# Side-chain replacements in a nanobody against a Phaeobacter ABM domain-containing protein

The target is an ABM domain-containing protein from Phaeobacter: MTHTPEKEAVIVTVKAVPSLFDELAAATQAMMPETREFPGCIEAHLLLAPEREEMVIFQIWESSEAQSAYLTWRAERGDFERLGELIHDEQIFRTYTLG

The starting nanobody, numbered sequentially along its chain, is: QVQLQESGGGLVQPGGSLRLSCAASGFTFSDYPISWVRQAPGEGREWVSPISSSDSYTYYADSVKGRFTIARDNVKNTLYLLMDSLKSDDTAVYYCARYDLSDMGNLFKKSGIVWGQGTQVTVSS

Folding the sequences together gives this model.
């Protein structure tokens, strides 16, 4: 039985600055095609709750190594930082192993 | 202290090839993803390619896909960029960069990135 890296789910919950939800959602949606092309990305989804100004980024990765390379690449480019003006509070970032 | 030192730049003809190196010290190189980034005169920075800590995952900017290959040697603590089919648009200073994984607490704020000093690549036309 070969050892296979454990898949990793990522949940990032963000709250939009009041009245900027549509802008946040649109900017994040524009990033999704590139995320899905990144090596090791299995799934990437954007979950929307506009009534409470909340958006969830939900991703599944082949391994934590794939996820960390993706995160590093986005962070170094400032892609997430550019969204920071649209976000009200700190994000909630959680990772999970798939059961 | 964390340091990155690029080398291998130079003058090359269009269609030519070049290999850049980035020597890393002051951290456990094999624990970190590392990237190549370039900046042409008067332009912003363009992220060329990251490579995961074990080299299993790589990604390339559209401008270099199929021509550039990122690689790493975790024994020698060295990152490489193999550049083929070079064209004048590839002229730039090339940097290696490491993201500080300890700053992952708030992704939507500016993160600590360690940069090298760069190596110049010039493709004559």
């Amino acid at each position: 039985m070969t050892h296979t890296p454990e898949k990793e789910a990522v949940i990032v919950t963000v709250k939009a600055v009041p009245s900027l939800f549509d802008e946040l959602a649109a900017a994040t949606q524009a990033m999704m095609p590139e995320t899905r092309e990144f090596p090791g990305c299995i799934e990437a989804h954007l979950l929307l709750a506009p009534e409470r100004e909340e958006m969830v980024i939900f991703q599944i990765w082949e391994s934590s190594e794939a996820q960390s390379a993706y995160l590093t690449w986005r962070a170094e480019r400032g892609d997430f930082e550019r969204l920071g003006e649209l976000i009200h509070d700190e994000q909630i970032f959680r990772t999970y192993t798939l059961g | 202290q964390v340091q990155l030192q690029e080398s291998g730049g130079g003058l090359v003809q269009p269609g030519g090839s070049l290999r850049l190196s980035c020597a890393a010290s002051g951290f456990t190189f094999s624990d970190y993803p590392i990237s190549w980034v370039r900046q042409a005169p008067g332009e912003g920075r363009e992220w060329v390619s990251p490579i995961s800590s074990s080299d299993s995952y790589t990604y390339y900017a559209d401008s270099v896909k199929g021509r550039f290959t990122i690689a790493r040697d975790n024994v020698k603590n060295t990152l490489y960029l193999l550049m083929d089919s070079l064209k004048s648009d590839d002229t730039a200073v090339y940097y290696c960069a490491r993201y500080d994984l300890s700053d992952m607490g708030n992704l939507f704020k500016k993160s600590g990135i360690v940069w090298g000093q760069g190596t110049q690549v010039t493709v004559s036309s």

All structures and binding effects described here are predicted by computation, and none has been measured.

## Contacts across the three CDRs

The binder is first changed by Pro33Tyr, in CDR1. What follows is a large drop in predicted binding. In the baseline, the best design so far, Pro33 rests against the target's helical residues Ser68, Ala69 and Thr72. The tyrosine design cannot be placed reliably on the target, which suggests that this close fit leaves no room for a large ring.

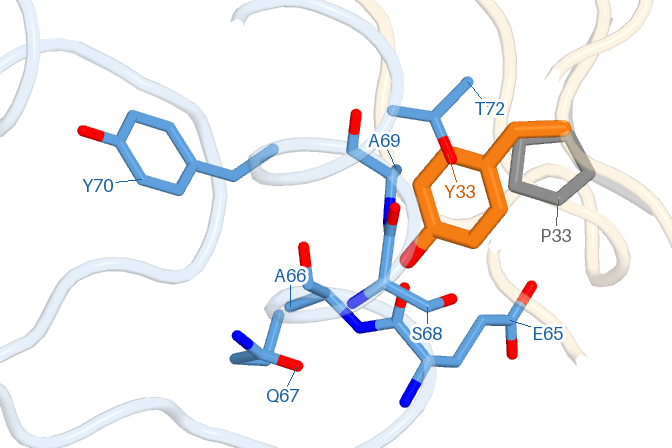
Pro33Tyr is overlaid on the baseline pose, with the old side chain gray, the new one orange and target residues, including Ser68, Ala69 and Thr72, blue. Dashes in these pictures mark polar contacts in a single prediction; a bond that most other predictions lack is treated as absent in the text.

The binder bearing Gly105Arg, in CDR3, is predicted to engage the target far less tightly than the baseline does. The backbone of Gly105 hydrogen-bonds to target Gln91, whereas arginine yields no dependable model of the complex. With its present neighbours, this position may need the small size or flexibility of glycine.

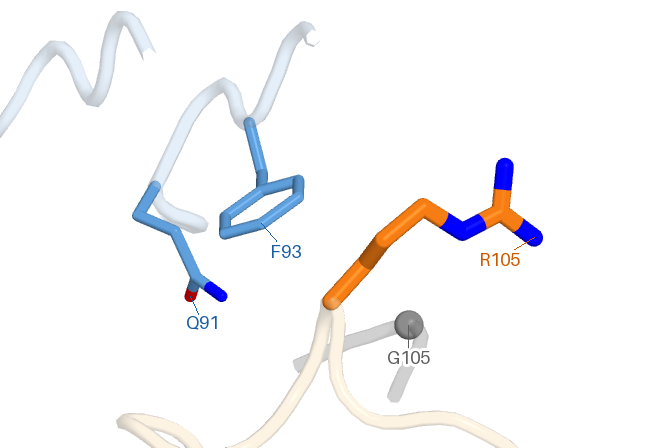
Gly105Arg is shown beside target Gln91 and Phe93.

Phe108Arg, also in CDR3, is flagged for a possible large loss of predicted affinity. Phe108 sits among target Val12, Phe80, Leu83, Gly84, Ile87 and Gln91, a mostly hydrophobic pocket. The arginine design has no well-defined binding mode, plausibly because burying a charge there is costly.

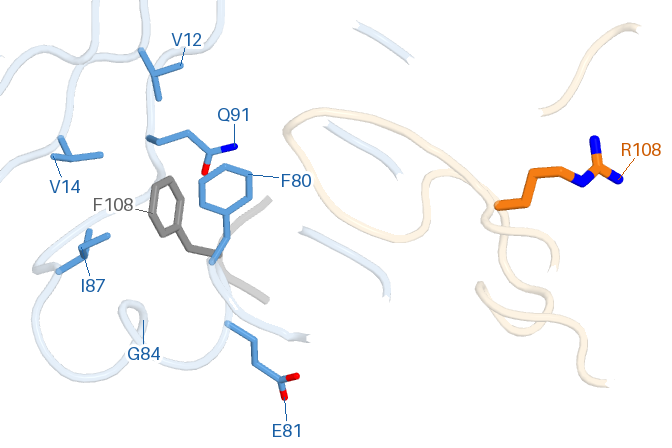
Phe108Arg is overlaid on the baseline pose near target Val12, Phe80, Ile87 and Gln91.

The variant combining Ser54Thr and Tyr59Trp, both in CDR2, is modelled as binding much less strongly than the baseline. Ser54 hydrogen-bonds to target Glu65 through both backbone and side chain, while Tyr59 lies against target Phe38, Pro39 and Trp73. The new complex is too uncertain to interpret. Both replacements add bulk and could crowd the interface, but neither can be singled out.

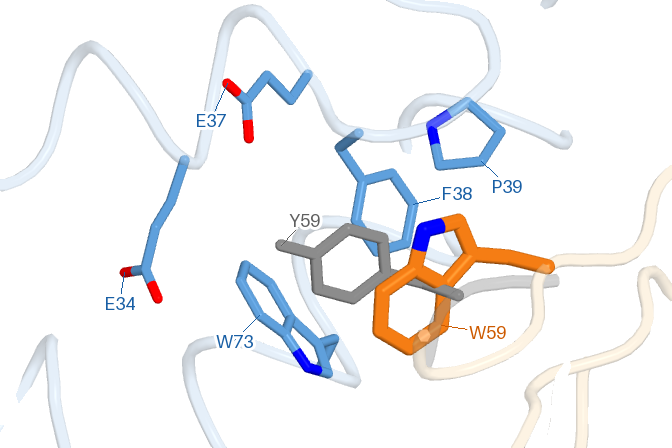
Tyr59Trp is shown with target Glu34, Glu37, Phe38, Pro39 and Trp73.

With Gly105Leu applied, binding is expected to fall sharply. No trustworthy pose remains in which to look for the backbone bond to target Gln91. A nonpolar side chain thus fares as poorly as a charged one, pointing to size or loop conformation as the difficulty in this baseline.

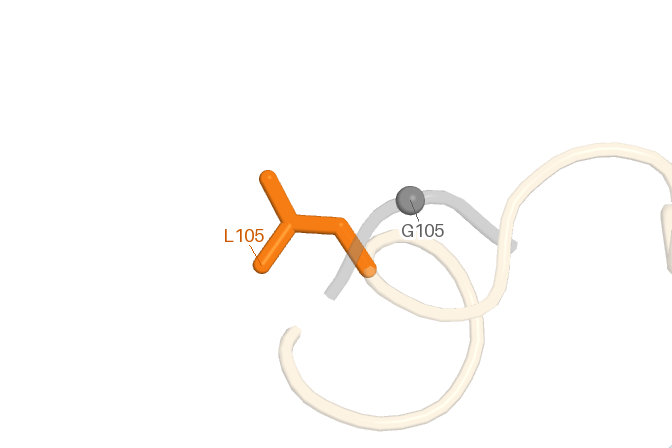
Gly105Leu is overlaid on the baseline pose, with no target residue near enough to draw.

The next replacement is Tyr99Asp, in CDR3. The predicted consequence is severe impairment. Tyr99 contacts target Thr72, Ala75 and Glu76, with a backbone hydrogen bond to the last, but the aspartate design finds no convincing placement. Likely causes are lost packing and a negative charge brought close to that glutamate.

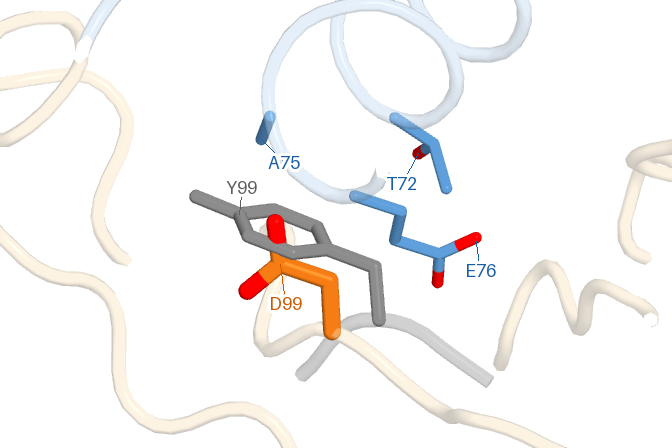
Tyr99Asp is shown with target Thr72, Ala75 and Glu76.

The binder bearing Tyr57Phe, in CDR2, is computed to hold the target far less tightly than the baseline does. Tyr57 packs against target Pro39, Gly40, Glu62, Glu65 and Ala66, and hydrogen-bonds to Glu62 and Ser63. Phenylalanine lacks only the hydroxyl, yet the pose becomes uncertain, so those hydrogen bonds probably matter greatly. The starting sequence is still the baseline.

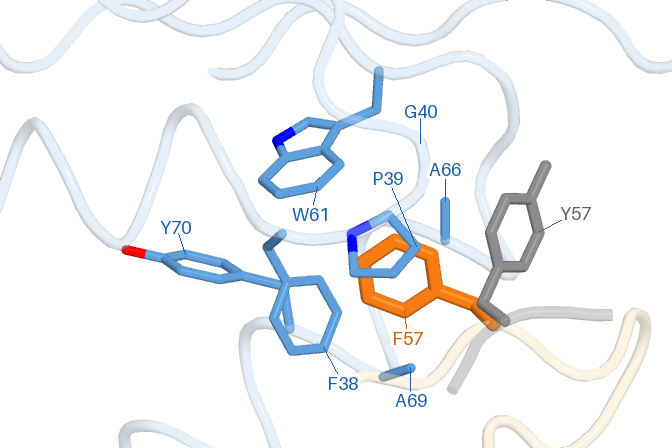
Tyr57Phe is overlaid on the baseline pose near target Phe38, Pro39, Gly40 and Ala66.

## The CDR3 contact surface and the target's helical glutamates

Met104Arg, in CDR3, is flagged for a possible gain in predicted affinity. Methionine contacts only target Leu71. Arginine keeps that contact, reaches target Phe93 and makes a backbone hydrogen bond to target Gln91. Its long chain and flat, charged tip may suit a surface with both aliphatic and aromatic groups. This design becomes the baseline.

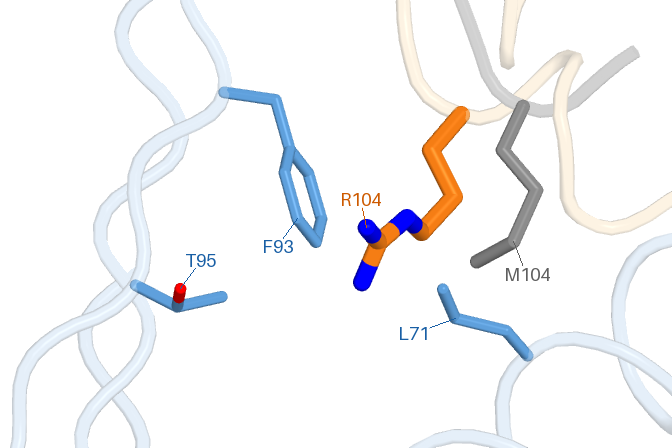
Met104Arg is shown with target Leu71, Phe93 and Thr95.

The Asp55Gly variant, altered in CDR2, is predicted to engage the target more strongly than the baseline. Both residues only graze target Glu65, so direct contacts do not explain the gain. Glycine may ease the turn of the loop or relieve repulsion between two acidic groups. The replacement is carried forward.

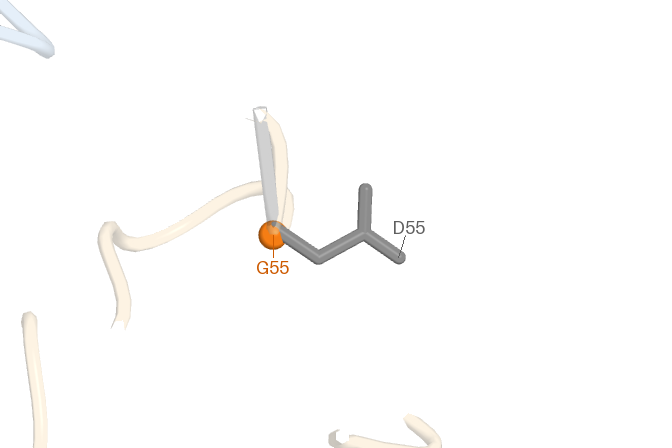
Asp55Gly is shown with no target residue near enough to draw.

With Ser35Arg applied in CDR1, modelled binding is greatly reduced. Ser35 hydrogen-bonds to target Glu76. Arginine could in principle pair with that glutamate, but no reliable complex emerges. A complementary charge is presumably of little use where there is space only for a short side chain.

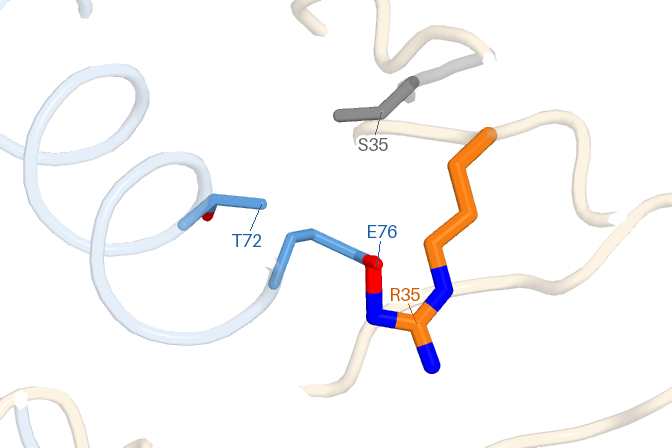
Ser35Arg is shown with target Thr72 and Glu76.

The binder is next changed by Ser111Pro, in CDR3. What follows is an enhancement of predicted binding. Serine has no consistent partner, whereas proline meets target Ala75 and Glu81, and binder Phe108 gains contact with target Val12. Proline restricts the backbone and may steady the loop while adding packing surface. Pro111 joins the baseline.

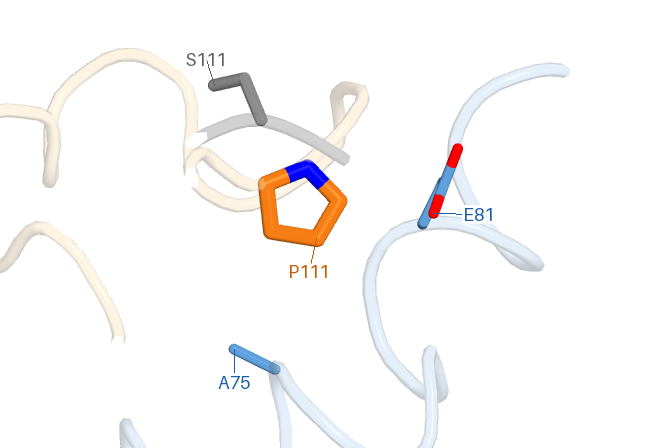
Ser111Pro is shown with target Ala75 and Glu81.

The binder bearing Leu107His, in CDR3, is expected to bind much less tightly than the baseline. Leucine touches target Leu71, Phe80 and Phe93, and histidine keeps only the two aromatic partners. Binder Arg104 exchanges its backbone bond to target Gln91 for a hydrogen bond to target Gln67, and a new contact between binder Trp47 and target Glu76 does not compensate. A polar ring seems a poor match for this hydrophobic patch.

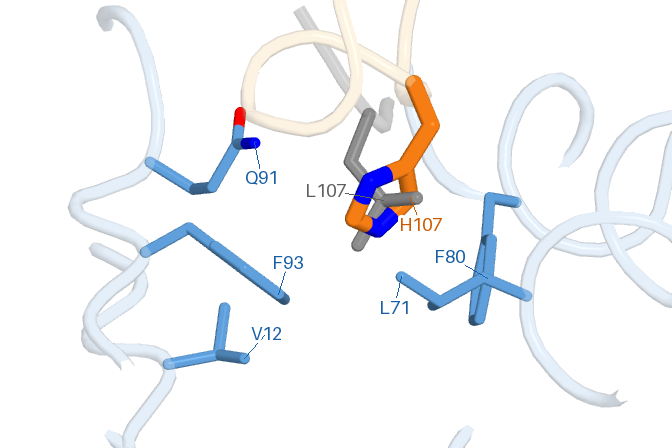
Leu107His is shown with target Val12, Leu71, Phe80, Gln91 and Phe93.

Arg104Ile together with Pro111Ser is flagged for a possible steep loss of computed affinity. Ile104 retains target Phe93 but loses Leu71 and the backbone bond to Gln91. Ser111 gives up proline's contacts, and binder Tyr99 parts from target Thr72. Undoing the favorable proline probably contributes, though this design cannot divide the loss between its replacements. Neither is kept.

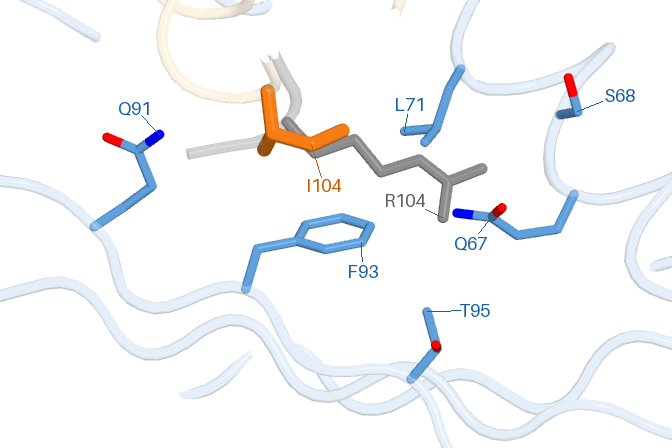
Arg104Ile is shown with target residues including Leu71, Gln91 and Phe93.

## CDR3 between helix and strand, and the edge of CDR2

The variant combining Tyr99Val and Gly105Arg is predicted to engage the target more strongly than the baseline. Tyr99 by now contacts target Leu71, Thr72 and Ala75, and valine keeps the latter two. Where Gly105 only brushes target Gln91, arginine packs against it and forms a salt bridge with target Glu90. The gain comes despite the loss of binder Arg104's backbone bond to Gln91 and of contacts from binder Phe108 and Lys110 to target Val14 and Glu81, respectively.

Both replacements enter the baseline, although Gly105Arg alone is strongly unfavorable in the starting sequence. The smaller valine may let the loop accommodate arginine, but positions 55, 104 and 111 have also changed, so the cause is not isolated.

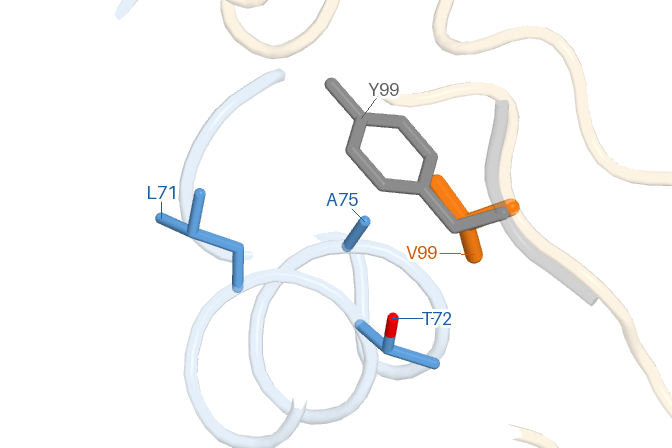
Tyr99Val is shown with target Leu71, Thr72 and Ala75.

With Val99Gln applied, predicted binding is much reduced. Glutamine leaves target Thr72 and Ala75 for Glu76. Binder Trp47 and Tyr59 gain contacts, but binder Val37 loses target Glu76, binder Leu101 loses target Ser68, and the Arg105 salt bridge disappears. A compact nonpolar residue appears to seat this loop better against the helix, and valine stays.

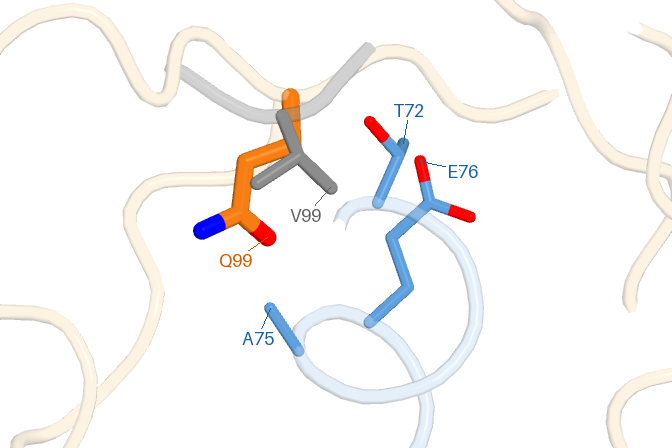
Val99Gln is shown with target Thr72, Ala75 and Glu76.

The binder is then changed by Ser56Thr, in CDR2. There is essentially no net effect on predicted binding. Either residue makes only glancing contact with target Glu65. The salt bridge from binder Arg105 to target Glu90 is lost here too, which suggests that it is not decisive by itself. The baseline keeps Ser56.

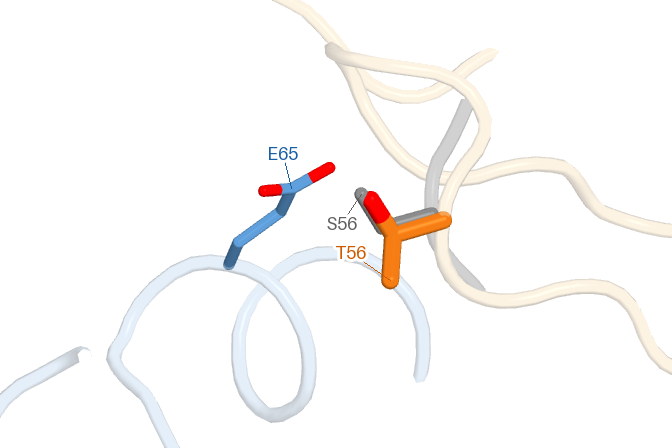
Ser56Thr is shown beside target Glu65.

The binder bearing Arg104Leu is modelled as engaging the target less tightly than the baseline does. Leucine keeps target Leu71 but loses Phe93, which binder Leu107 picks up. Binder Trp47 gains contacts with target Glu76, while binder Val37, Leu101 and Arg105 each lose an interaction. Arginine's longer reach may be its advantage over a branched residue, and it is retained.

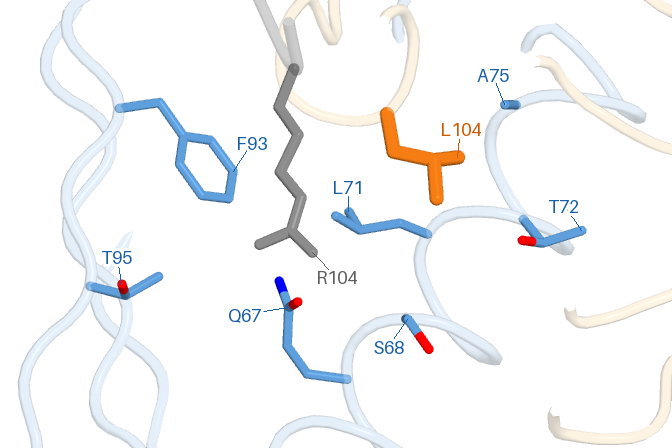
Arg104Leu is shown with target residues including Ser68, Leu71 and Phe93.

Phe108Tyr is flagged as possibly neutral for predicted affinity. Tyrosine preserves the contacts with target Phe80, Leu83, Ile87 and Gln91, losing only Val12. Set beside the earlier arginine replacement, this suggests that the pocket accepts a hydroxyl provided the aromatic ring remains. The baseline is unchanged.

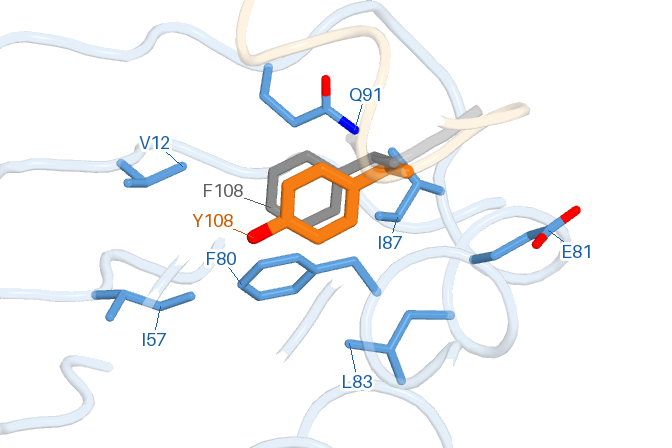
Phe108Tyr is shown with target residues including Val12, Phe80, Leu83 and Ile87.

The Gly55Lys variant is computed to engage the target far less strongly than the baseline. Lysine, like glycine, scarcely reaches target Glu65. Binder Ser53 even gains a hydrogen bond to that residue, and binder Val99 gains contact with target Glu76, so the contacts do not account for the loss. Because glycine outperforms both an acidic and a basic residue, a backbone preference is a likelier explanation than charge alone.

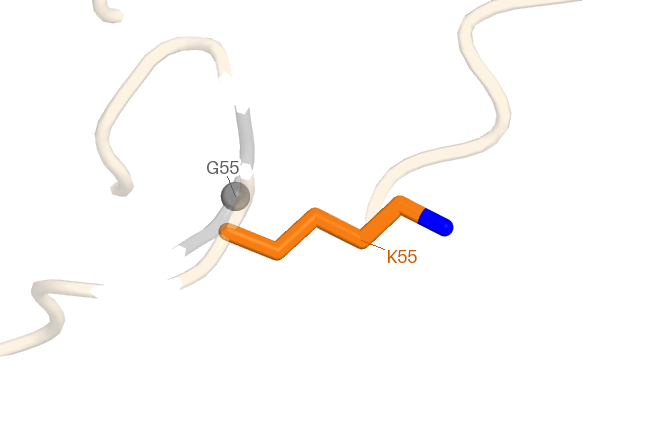
Gly55Lys is shown with no target residue near enough to draw.

## The interface as a whole

The best design carries Asp55Gly, Tyr99Val, Met104Arg, Gly105Arg and Ser111Pro, and its predicted binding is far better than that of the starting nanobody.

Its sequence is: QVQLQESGGGLVQPGGSLRLSCAASGFTFSDYPISWVRQAPGEGREWVSPISSSGSYTYYADSVKGRFTIARDNVKNTLYLLMDSLKSDDTAVYYCARVDLSDRRNLFKKPGIVWGQGTQVTVSS

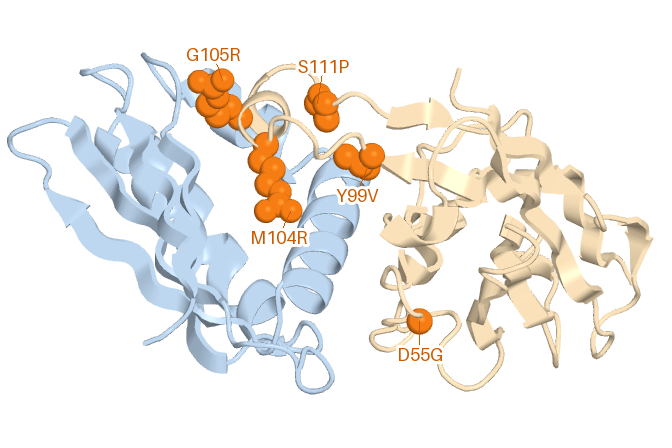
The final complex is shown with the target pale blue, the binder pale orange and the side chains that differ from the start as orange spheres.

In CDR3, the predictions favor nonpolar side chains against the target's hydrophobic surface: an aromatic ring at binder position 108 for the pocket around target Phe80, Leu83 and Ile87, and leucine at 107 against target Leu71 and Phe80. Around these, they favor arginine at 104 to span target Leu71 and Phe93, and proline at 111 beside target Glu81. Val99, against target Thr72 and Ala75, and Arg105, near target Glu90 and Gln91, are supported as a pair.

In CDR1 and CDR2, the predictions favor compact residues at 33 and 35, tyrosine at 57 to hydrogen-bond with target Glu62 and Ser63, and glycine at 55. The best design also retains the serines that bond to target Glu65, and Tyr59 against target Phe38, Pro39 and Trp73.

Threonine at binder position 56 and tyrosine at 108 appear tolerated. The predictions argue against bulky residues at 33 or 35, enlarging 54 and 59 together, charged residues at 55, removing the hydroxyl at 57, aspartate or glutamine at 99, leucine at 104, histidine at 107 and arginine at 108. They also disfavor a large side chain at 105 when the rest of the starting sequence is left unchanged.